The target is a DUF1311 domain-containing protein from Pseudomonas.

Target sequence: MMALSGFTNERIPIVYRKASLILCLSCLPFLSQAADYDIKKYCAKVSESVGGSAQIELGCRDLEADAKAEIPAKNASPKILKYCDQVAKSVGGSYQILGGCIDQELEAQAQLDK

Starting nanobody, numbered sequentially rather than by an antibody scheme: QVQLVESGGGLVQAGGSLRLSCAASGFTSSNLIMAWYRQAPGKEREWVAAIYSSNSRTRYADSVKGRFTISRDNAKNTVYLQMNSLKPEDTAVYYCNVTEFLFSGTASEYWGQGTQVTVSA

Co-folded model of the target and the binder:
Amino acid sequence: MMALSGFTNERIPIVYRKASLILCLSCLPFLSQAADYDIKKYCAKVSESVGGSAQIELGCRDLEADAKAEIPAKNASPKILKYCDQVAKSVGGSYQILGGCIDQELEAQAQLDK
Amino acid sequence: QVQLVESGGGLVQAGGSLRLSCAASGFTSSNLIMAWYRQAPGKEREWVAAIYSSNSRTRYADSVKGRFTISRDNAKNTVYLQMNSLKPEDTAVYYCNVTEFLFSGTASEYWGQGTQVTVSA
Repeated sequence: MMALSGFTNERIPIVYRKASLILCLSCLPFLSQAADYDIKKYCAKVSESVGGSAQIELGCRDLEADAKAEIPAKNASPKILKYCDQVAKSVGGSYQILGGCIDQELEAQAQLDK
Repeated sequence: QVQLVESGGGLVQAGGSLRLSCAASGFTSSNLIMAWYRQAPGKEREWVAAIYSSNSRTRYADSVKGRFTISRDNAKNTVYLQMNSLKPEDTAVYYCNVTEFLFSGTASEYWGQGTQVTVSA
């Protein structure tokens, strides 16, 4: 039996890697990736920009939730998503900004394809 | 130039109805919340109702729920407040309010001049 540095590591890393991969195979590969913004944090910041209003904060959250729900139907390419994610993150992560950016990029791409 | 033009206030008997209008123009963003607030003499301004640009979702203060209906005409960018079953406690100056959500990640808030609603017993 050959010991490496006072412990046996030959099976443990492989077994743990397989067990981890097996346990994670039930996780859907489309888990919220780049567009997992903190709506509560963003809308608190927006509300502060007008002097702190609970009604504005609540309305912001509703608009953000609505925009988030609309993102998949836009069918944006990975390139557009990556660019617009950067734009949305520049203001703290906003689905309204993400969705608006995607719409503008899709319109511009359509004009370029003419 | 943002402009808010309110109308429809007046004197009405308790149990009666009024419809307020607010014509809004000059916004650069389509992400708007249009709302009504009111202020009775000697009281703080209070929120009454709101309608959202994206899907016309509505919200109401508990004190008016079931009696007031907020709506809008998307083509005219005009918001309405239909007030039914009016009570003397509804007497106030009613203000149109618009919040514009900007690409900068901030908001701008605009107020009308107000319209008086008086509900007599």

All structures and binding effects described here are computed predictions, not experimental measurements.

The first round tried L102Y in the nanobody's CDR3 loop, and my guess from the modeling is that it weakened binding. L102 had only grazed the target's I97. With the larger, more polar tyrosine, the binder could not be placed reliably on the target, a setback that so faint a contact does not explain. The starting design remained the baseline.

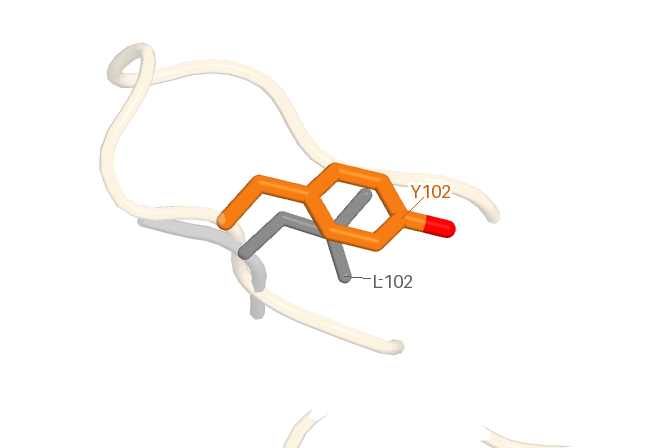
L102Y, with no target residue near enough to draw; close-ups show the old side chain in gray, the new one in orange and target residues in blue. The close-ups each come from a single predicted structure, whose polar contacts are dashed; the text follows the consensus of the predictions, so the two can differ.

Round two paired replacements in CDR1 and CDR3, I33P/S108N, giving a variant expected to bind more weakly than the baseline. I33 had rested against the target's G59 and L63, while S108 only brushed its V50. No dependable structure of the complex emerged. Proline may have removed useful hydrophobic contact or strained the backbone, but neither replacement was tested alone.

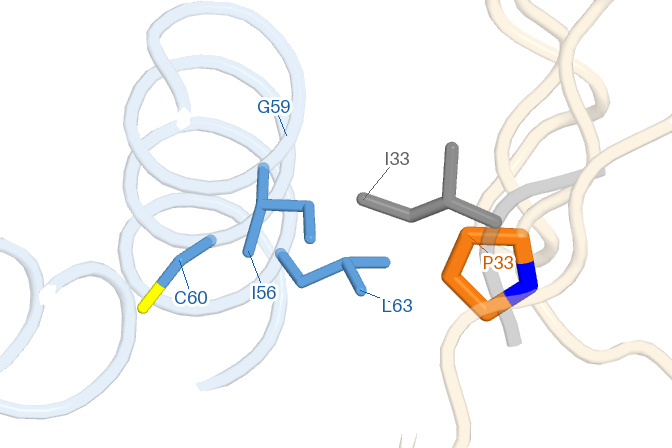
I33P beside target residues I56, G59, C60 and L63.

Modeling suggested that R59S, in CDR2, cost the binder affinity in round three. The arginine had lain against the target's L58 and formed a salt bridge with its D62. Serine is short and uncharged, so it probably could do neither job, although the variant's placement was too uncertain to confirm this.

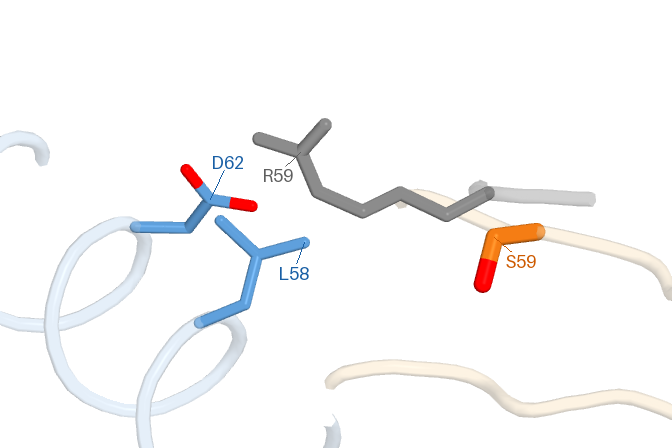
R59S beside target residues L58 and D62.

Round four made Y52F in CDR2, and I read the prediction as weaker binding. Y52 had contacted G59, D62 and L63 on a target helix and hydrogen-bonded to that aspartate. Phenylalanine gave no trustworthy binding geometry. Removing the hydroxyl plausibly left a greasy ring beside a charged group with no hydrogen bond to offer it.

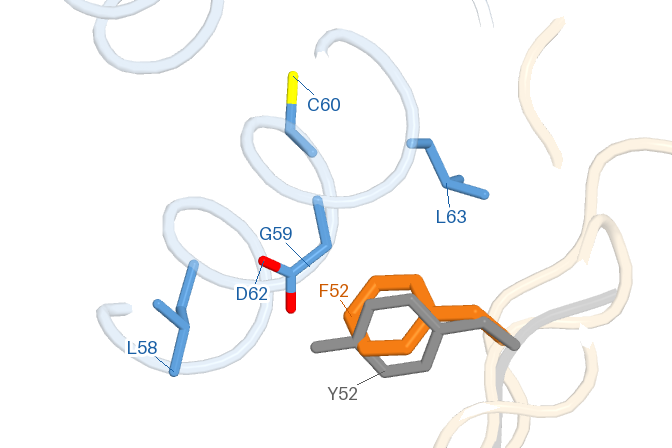
Y52F laid onto the earlier design's pose, with target residues L58, G59, C60, D62 and L63.

The S54V variant of round five was predicted to bind on par with the baseline. This CDR2 serine had hydrogen-bonded to the target's D66, whereas valine leaned on the target's L63. Trading a polar contact for a hydrophobic one apparently came out even, and the replacement was not kept.

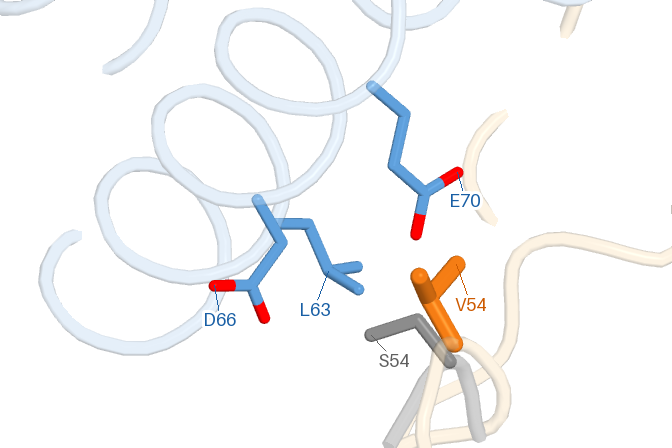
S54V beside target residues L63, D66 and E70.

In round six, modeling suggested that the binder retained its affinity upon Y52K/F101Y. K52 exchanged the tyrosine's hydrogen bond for salt bridges to the target's D62 and D66. In CDR3, Y101 kept the phenylalanine's contacts with target residues V46, I56, C60 and L63, added G59, and hydrogen-bonded to the backbone of I56 and C60. However, the binder shifted, and its W47 and R57 lost their packing against the target's Q55 and D62, respectively. Gains and losses may have canceled, and the baseline stood.

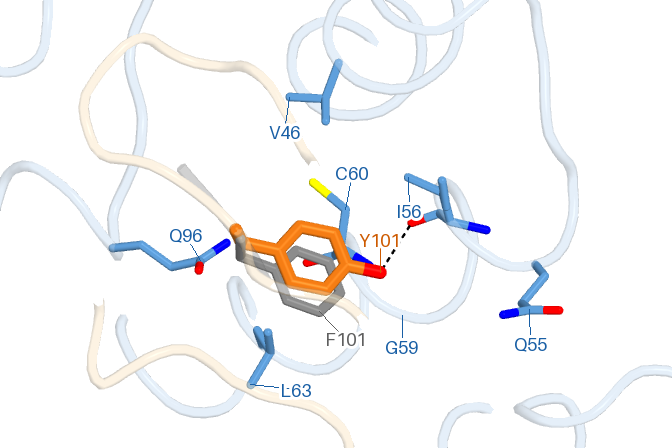
F101Y with the old binder laid onto the new pose, among target residues including V46, I56, G59, C60 and L63.

Round seven introduced F103D in CDR3, and the predictions lead me to think it strengthened binding greatly. F103 had sat against the target's I97 and G100, while aspartate only skimmed its V91 and I97. The binder's N55 also lost a hydrogen bond to the target's D66. These thinner contacts do not account for the gain, though a small charged residue may be more comfortable at the edge of an interface. F103D became part of the baseline.

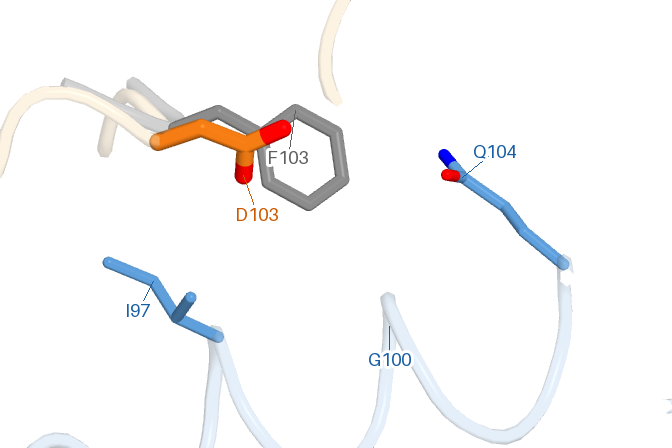
F103D beside target residues I97, G100 and Q104.

Round eight's Y52G/R59E variant was expected to bind far more weakly than this new baseline. Both original residues had gripped the target's D62, one by a hydrogen bond and the other by a salt bridge, and the variant yielded no convincing complex. Glycine removes a side chain entirely, and glutamate would bring like charges together. Either or both could have been responsible.

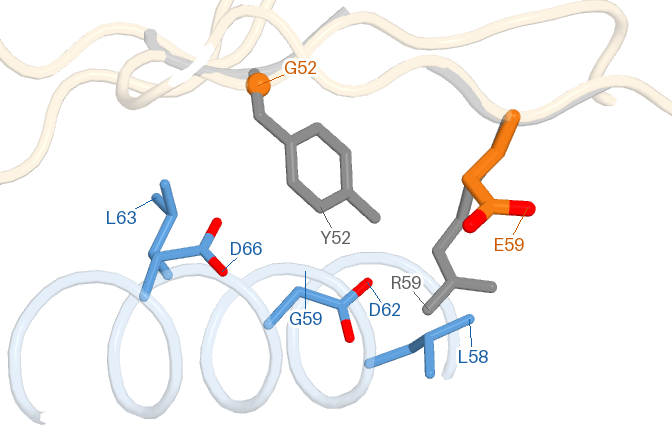
Y52G/R59E laid onto the earlier design's pose, with target residues L58, G59, D62, L63 and D66.

With R57K in round nine, the binder lost modeled affinity. Like the arginine before it, this CDR2 lysine formed salt bridges with the target's D62 and D66, so the contacts reveal no cause. Arginine's broad, flat charged group may simply span two carboxylates better than lysine's single amine.

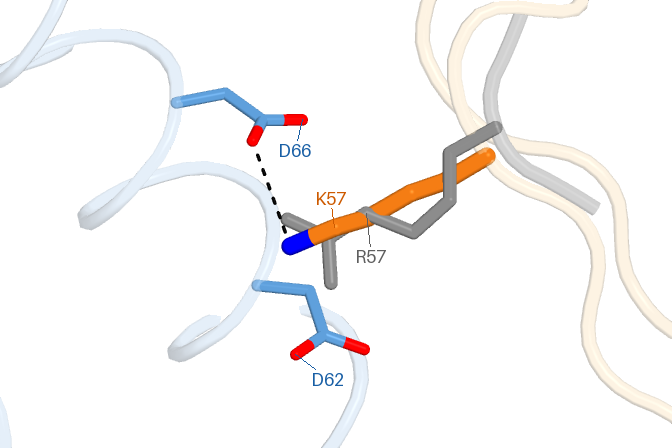
R57K beside target residues D62 and D66.

Round ten repeated Y52F, now with F103D present, and my guess from the calculations is that it weakened binding sharply. The tyrosine had still been hydrogen-bonded to the target's D62 and in contact with its L63. Once again the binder found no well-defined position, reinforcing the idea that a purely nonpolar ring suited this acidic spot poorly.

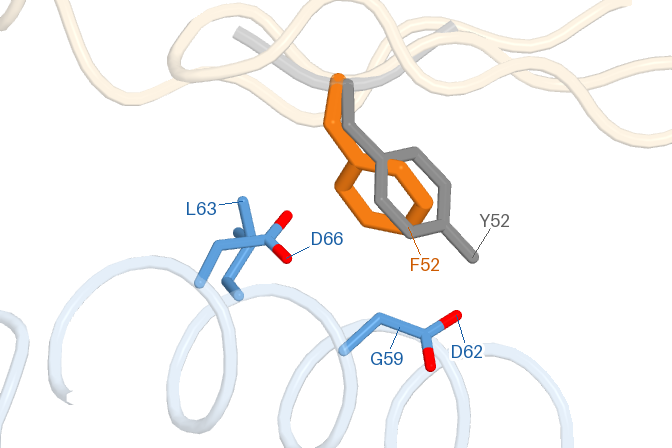
Y52F laid onto the earlier design's pose, with target residues G59, D62, L63 and D66.

The Y52T variant of round eleven was predicted to bind far more strongly than the baseline. Threonine kept contact with the target's L63 but gave up D62, so that hydrogen bond was evidently dispensable. The binder's N55 regained its hydrogen bond to the target's D66, and I33 traded the target's L63 for its I56. Meanwhile, binder R57 lost its salt bridge to target D62, and binder F101 came away from target I56. A small polar residue may have let the loop settle without forcing a bare ring against an acid. Y52T was carried forward.

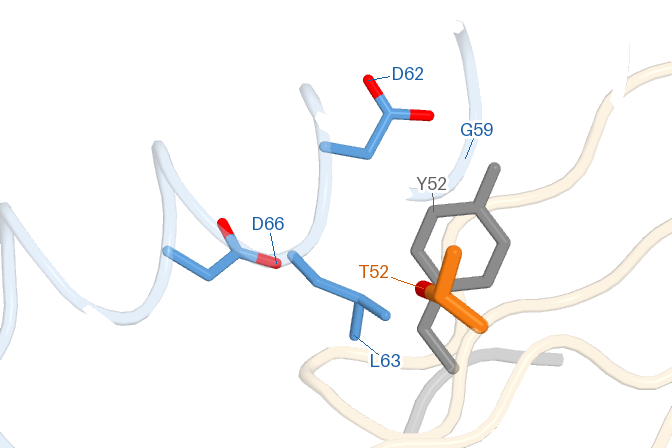
Y52T beside target residues G59, D62, L63 and D66.

Modeling pointed to a large loss of affinity upon R59E/F101Y in round twelve. R59 had held the target's L58 and D62, and F101 its V46, C60 and L63, but the variant's contacts could not be established. Repulsion between the new glutamate and the target's D62 is the likelier cause, since F101Y had been tolerated in another pairing, though neither replacement was isolated.

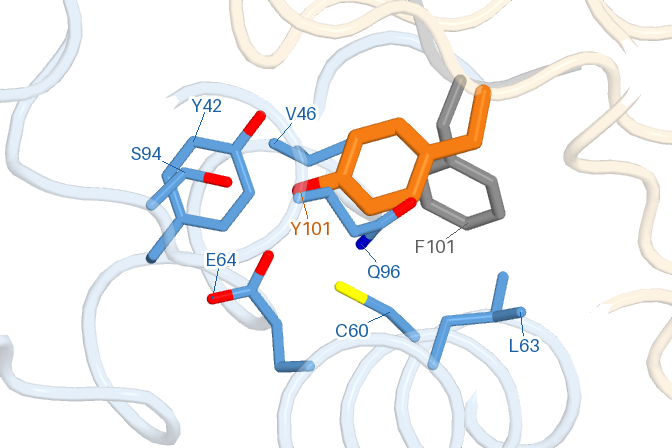
F101Y laid onto the earlier design's pose, among target residues including Y42, V46, C60 and L63.

Round thirteen tried T99I in CDR3, which by my reading of the prediction left binding essentially unchanged. Both side chains nestled against the target's I56. They share a branched shape, and isoleucine's extra hydrophobic bulk found no new partner, so threonine stayed.

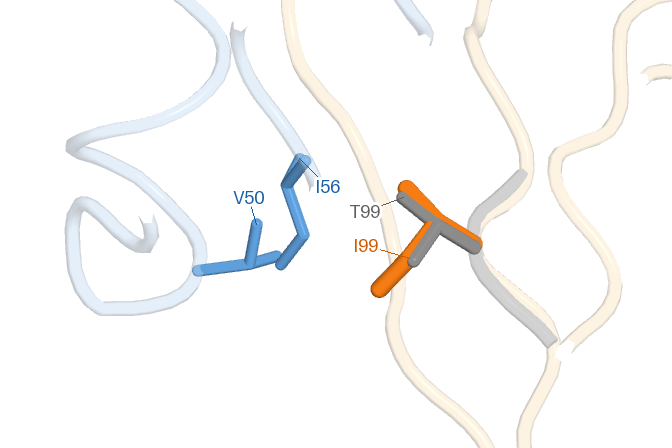
T99I beside target residues V50 and I56.

The F101L variant of round fourteen was expected to bind about as well as the baseline. Leucine kept the target's V46 and C60 but no longer reached its L63. The binder's I33 picked up target C60 and L63, and its Y37 hydrogen-bonded to target Q55, while its A107 and E109 left target V50. Neighbors seemingly compensated for the smaller hydrophobic residue, and the baseline kept F101.

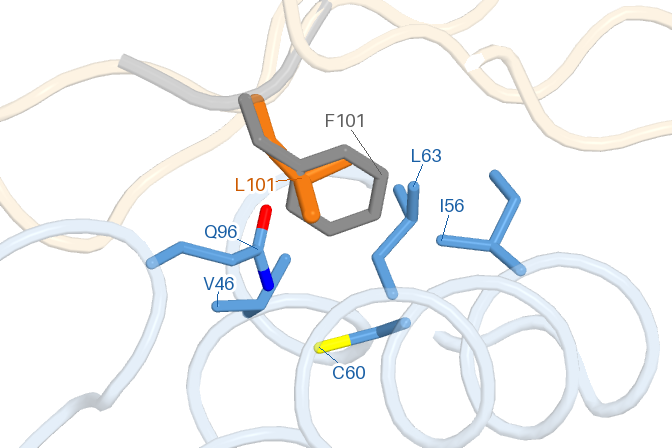
F101L beside target residues V46, I56, C60, L63 and Q96.

In round fifteen, modeling suggested that S53Y lowered affinity. This CDR2 serine had made only glancing contact with the target's L63, and tyrosine found no lasting partner. The binder's S54 lost its hydrogen bond to the target's D66, and both S54 and R57 stopped packing there. Although binder F101 regained target I56, the bulky ring probably disturbed the loop's hold on the aspartate.

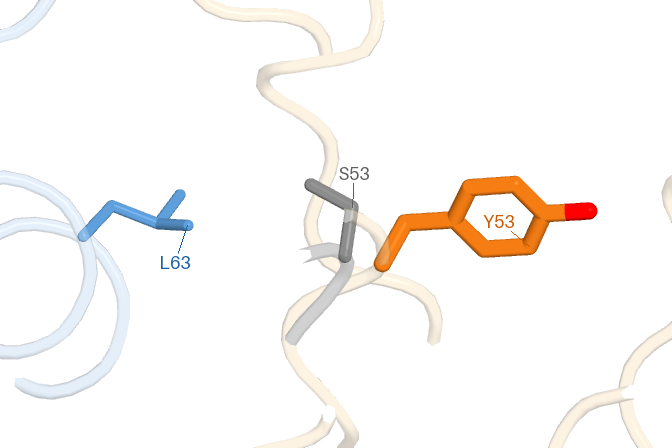
S53Y beside target residue L63.

Round sixteen combined M34F/S104T, and my guess from the modeling is that the pair strengthened binding. Position 34 in CDR1 made no consistent target contact before or after, and position 104 in CDR3 just grazed the target's V91 either way. Elsewhere, the binder's framework residue Y37 gained packing and a hydrogen bond with target Q55, while its A107 left target V50. The benefit may have been indirect and cannot be assigned to either replacement. Both joined the baseline.

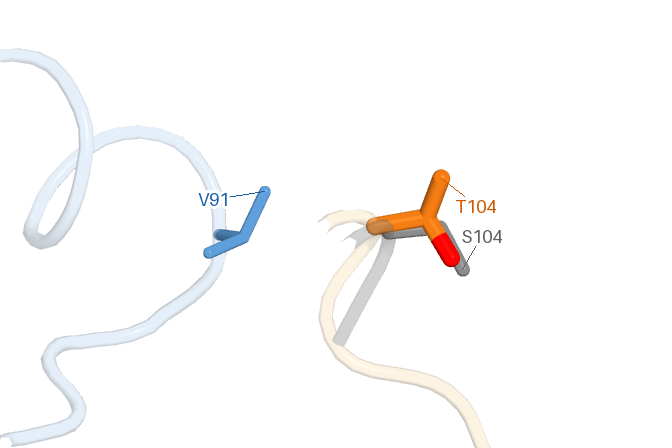
S104T beside target residue V91.

Round seventeen's A35P variant was predicted to bind less well than the baseline. At this CDR1 position, a faint contact with the target's Q55 became an equally faint one with its I56. Binder I33 and F101 recovered target L63 and I56, respectively, but binder Y37 lost its hold on target Q55. Proline, which is rigid and lacks a backbone hydrogen-bond donor, may have distorted the strand leading to that tyrosine.

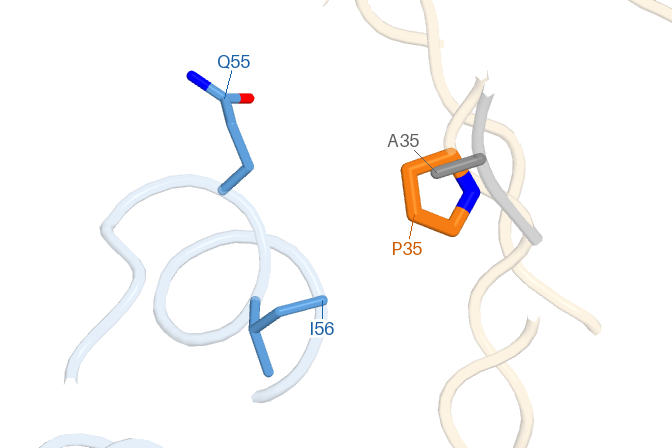
A35P beside target residues Q55 and I56.

Upon R59Y in round eighteen, modeled affinity fell steeply. Tyrosine preserved the contact with the target's L58 but could not form the salt bridge to its D62. The binder's R57 picked up a bridge to that aspartate without rescuing the design. Together with the serine and glutamate variants, this suggested that position 59 needed its positive charge as well as its bulk.

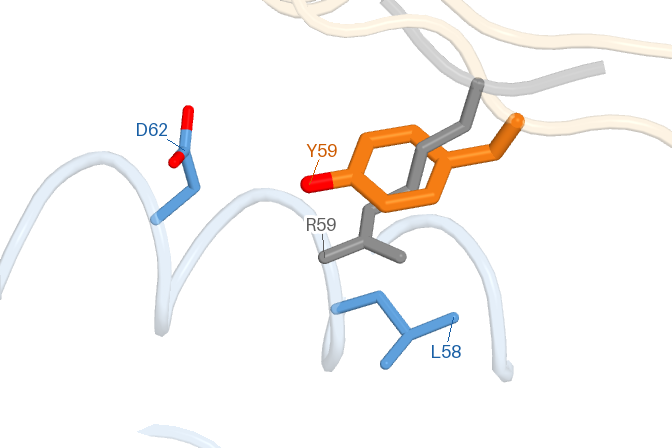
R59Y beside target residues L58 and D62.

The best design overall carried M34F/Y52T/F103D/S104T. It was predicted to bind far better than the starting nanobody, with a confidently modeled interface.

Final sequence: QVQLVESGGGLVQAGGSLRLSCAASGFTSSNLIFAWYRQAPGKEREWVAAITSSNSRTRYADSVKGRFTISRDNAKNTVYLQMNSLKPEDTAVYYCNVTEFLDTGTASEYWGQGTQVTVSA

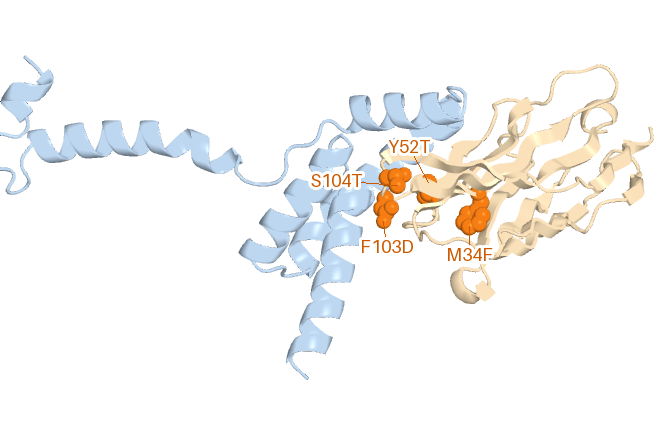
The whole final complex, with the target in pale blue, the binder in pale orange and side chains that differ from the start as orange spheres.

For this target, the predictions favor a binder that meets the acidic helix residues D62 and D66 with a polar, positively charged CDR2. That means arginines at binder positions 59 and 57 for salt bridges, supported by hydrogen bonds from S54 and N55, although valine was tolerated at 54. Position 52 did best with a small polar threonine against the target's L63.

Alongside, the binder's I33, T99 and F101 covered the largely hydrophobic target patch of V46, I56, G59, C60 and L63, with isoleucine acceptable at 99 and leucine at 101. The framework aromatics Y37 and W47 held the target's Q55, and binder N31 met target Q96. The predictions also favor aspartate over phenylalanine at 103, and F34 with T104 as a pair, though none of these made substantial contact in the final design.

They argue against giving up the positive charge at binder position 59, shortening R57 to lysine, or placing phenylalanine at 52 or a bulky ring at 53. Proline looked unfavorable at 35, and possibly at 33 as well.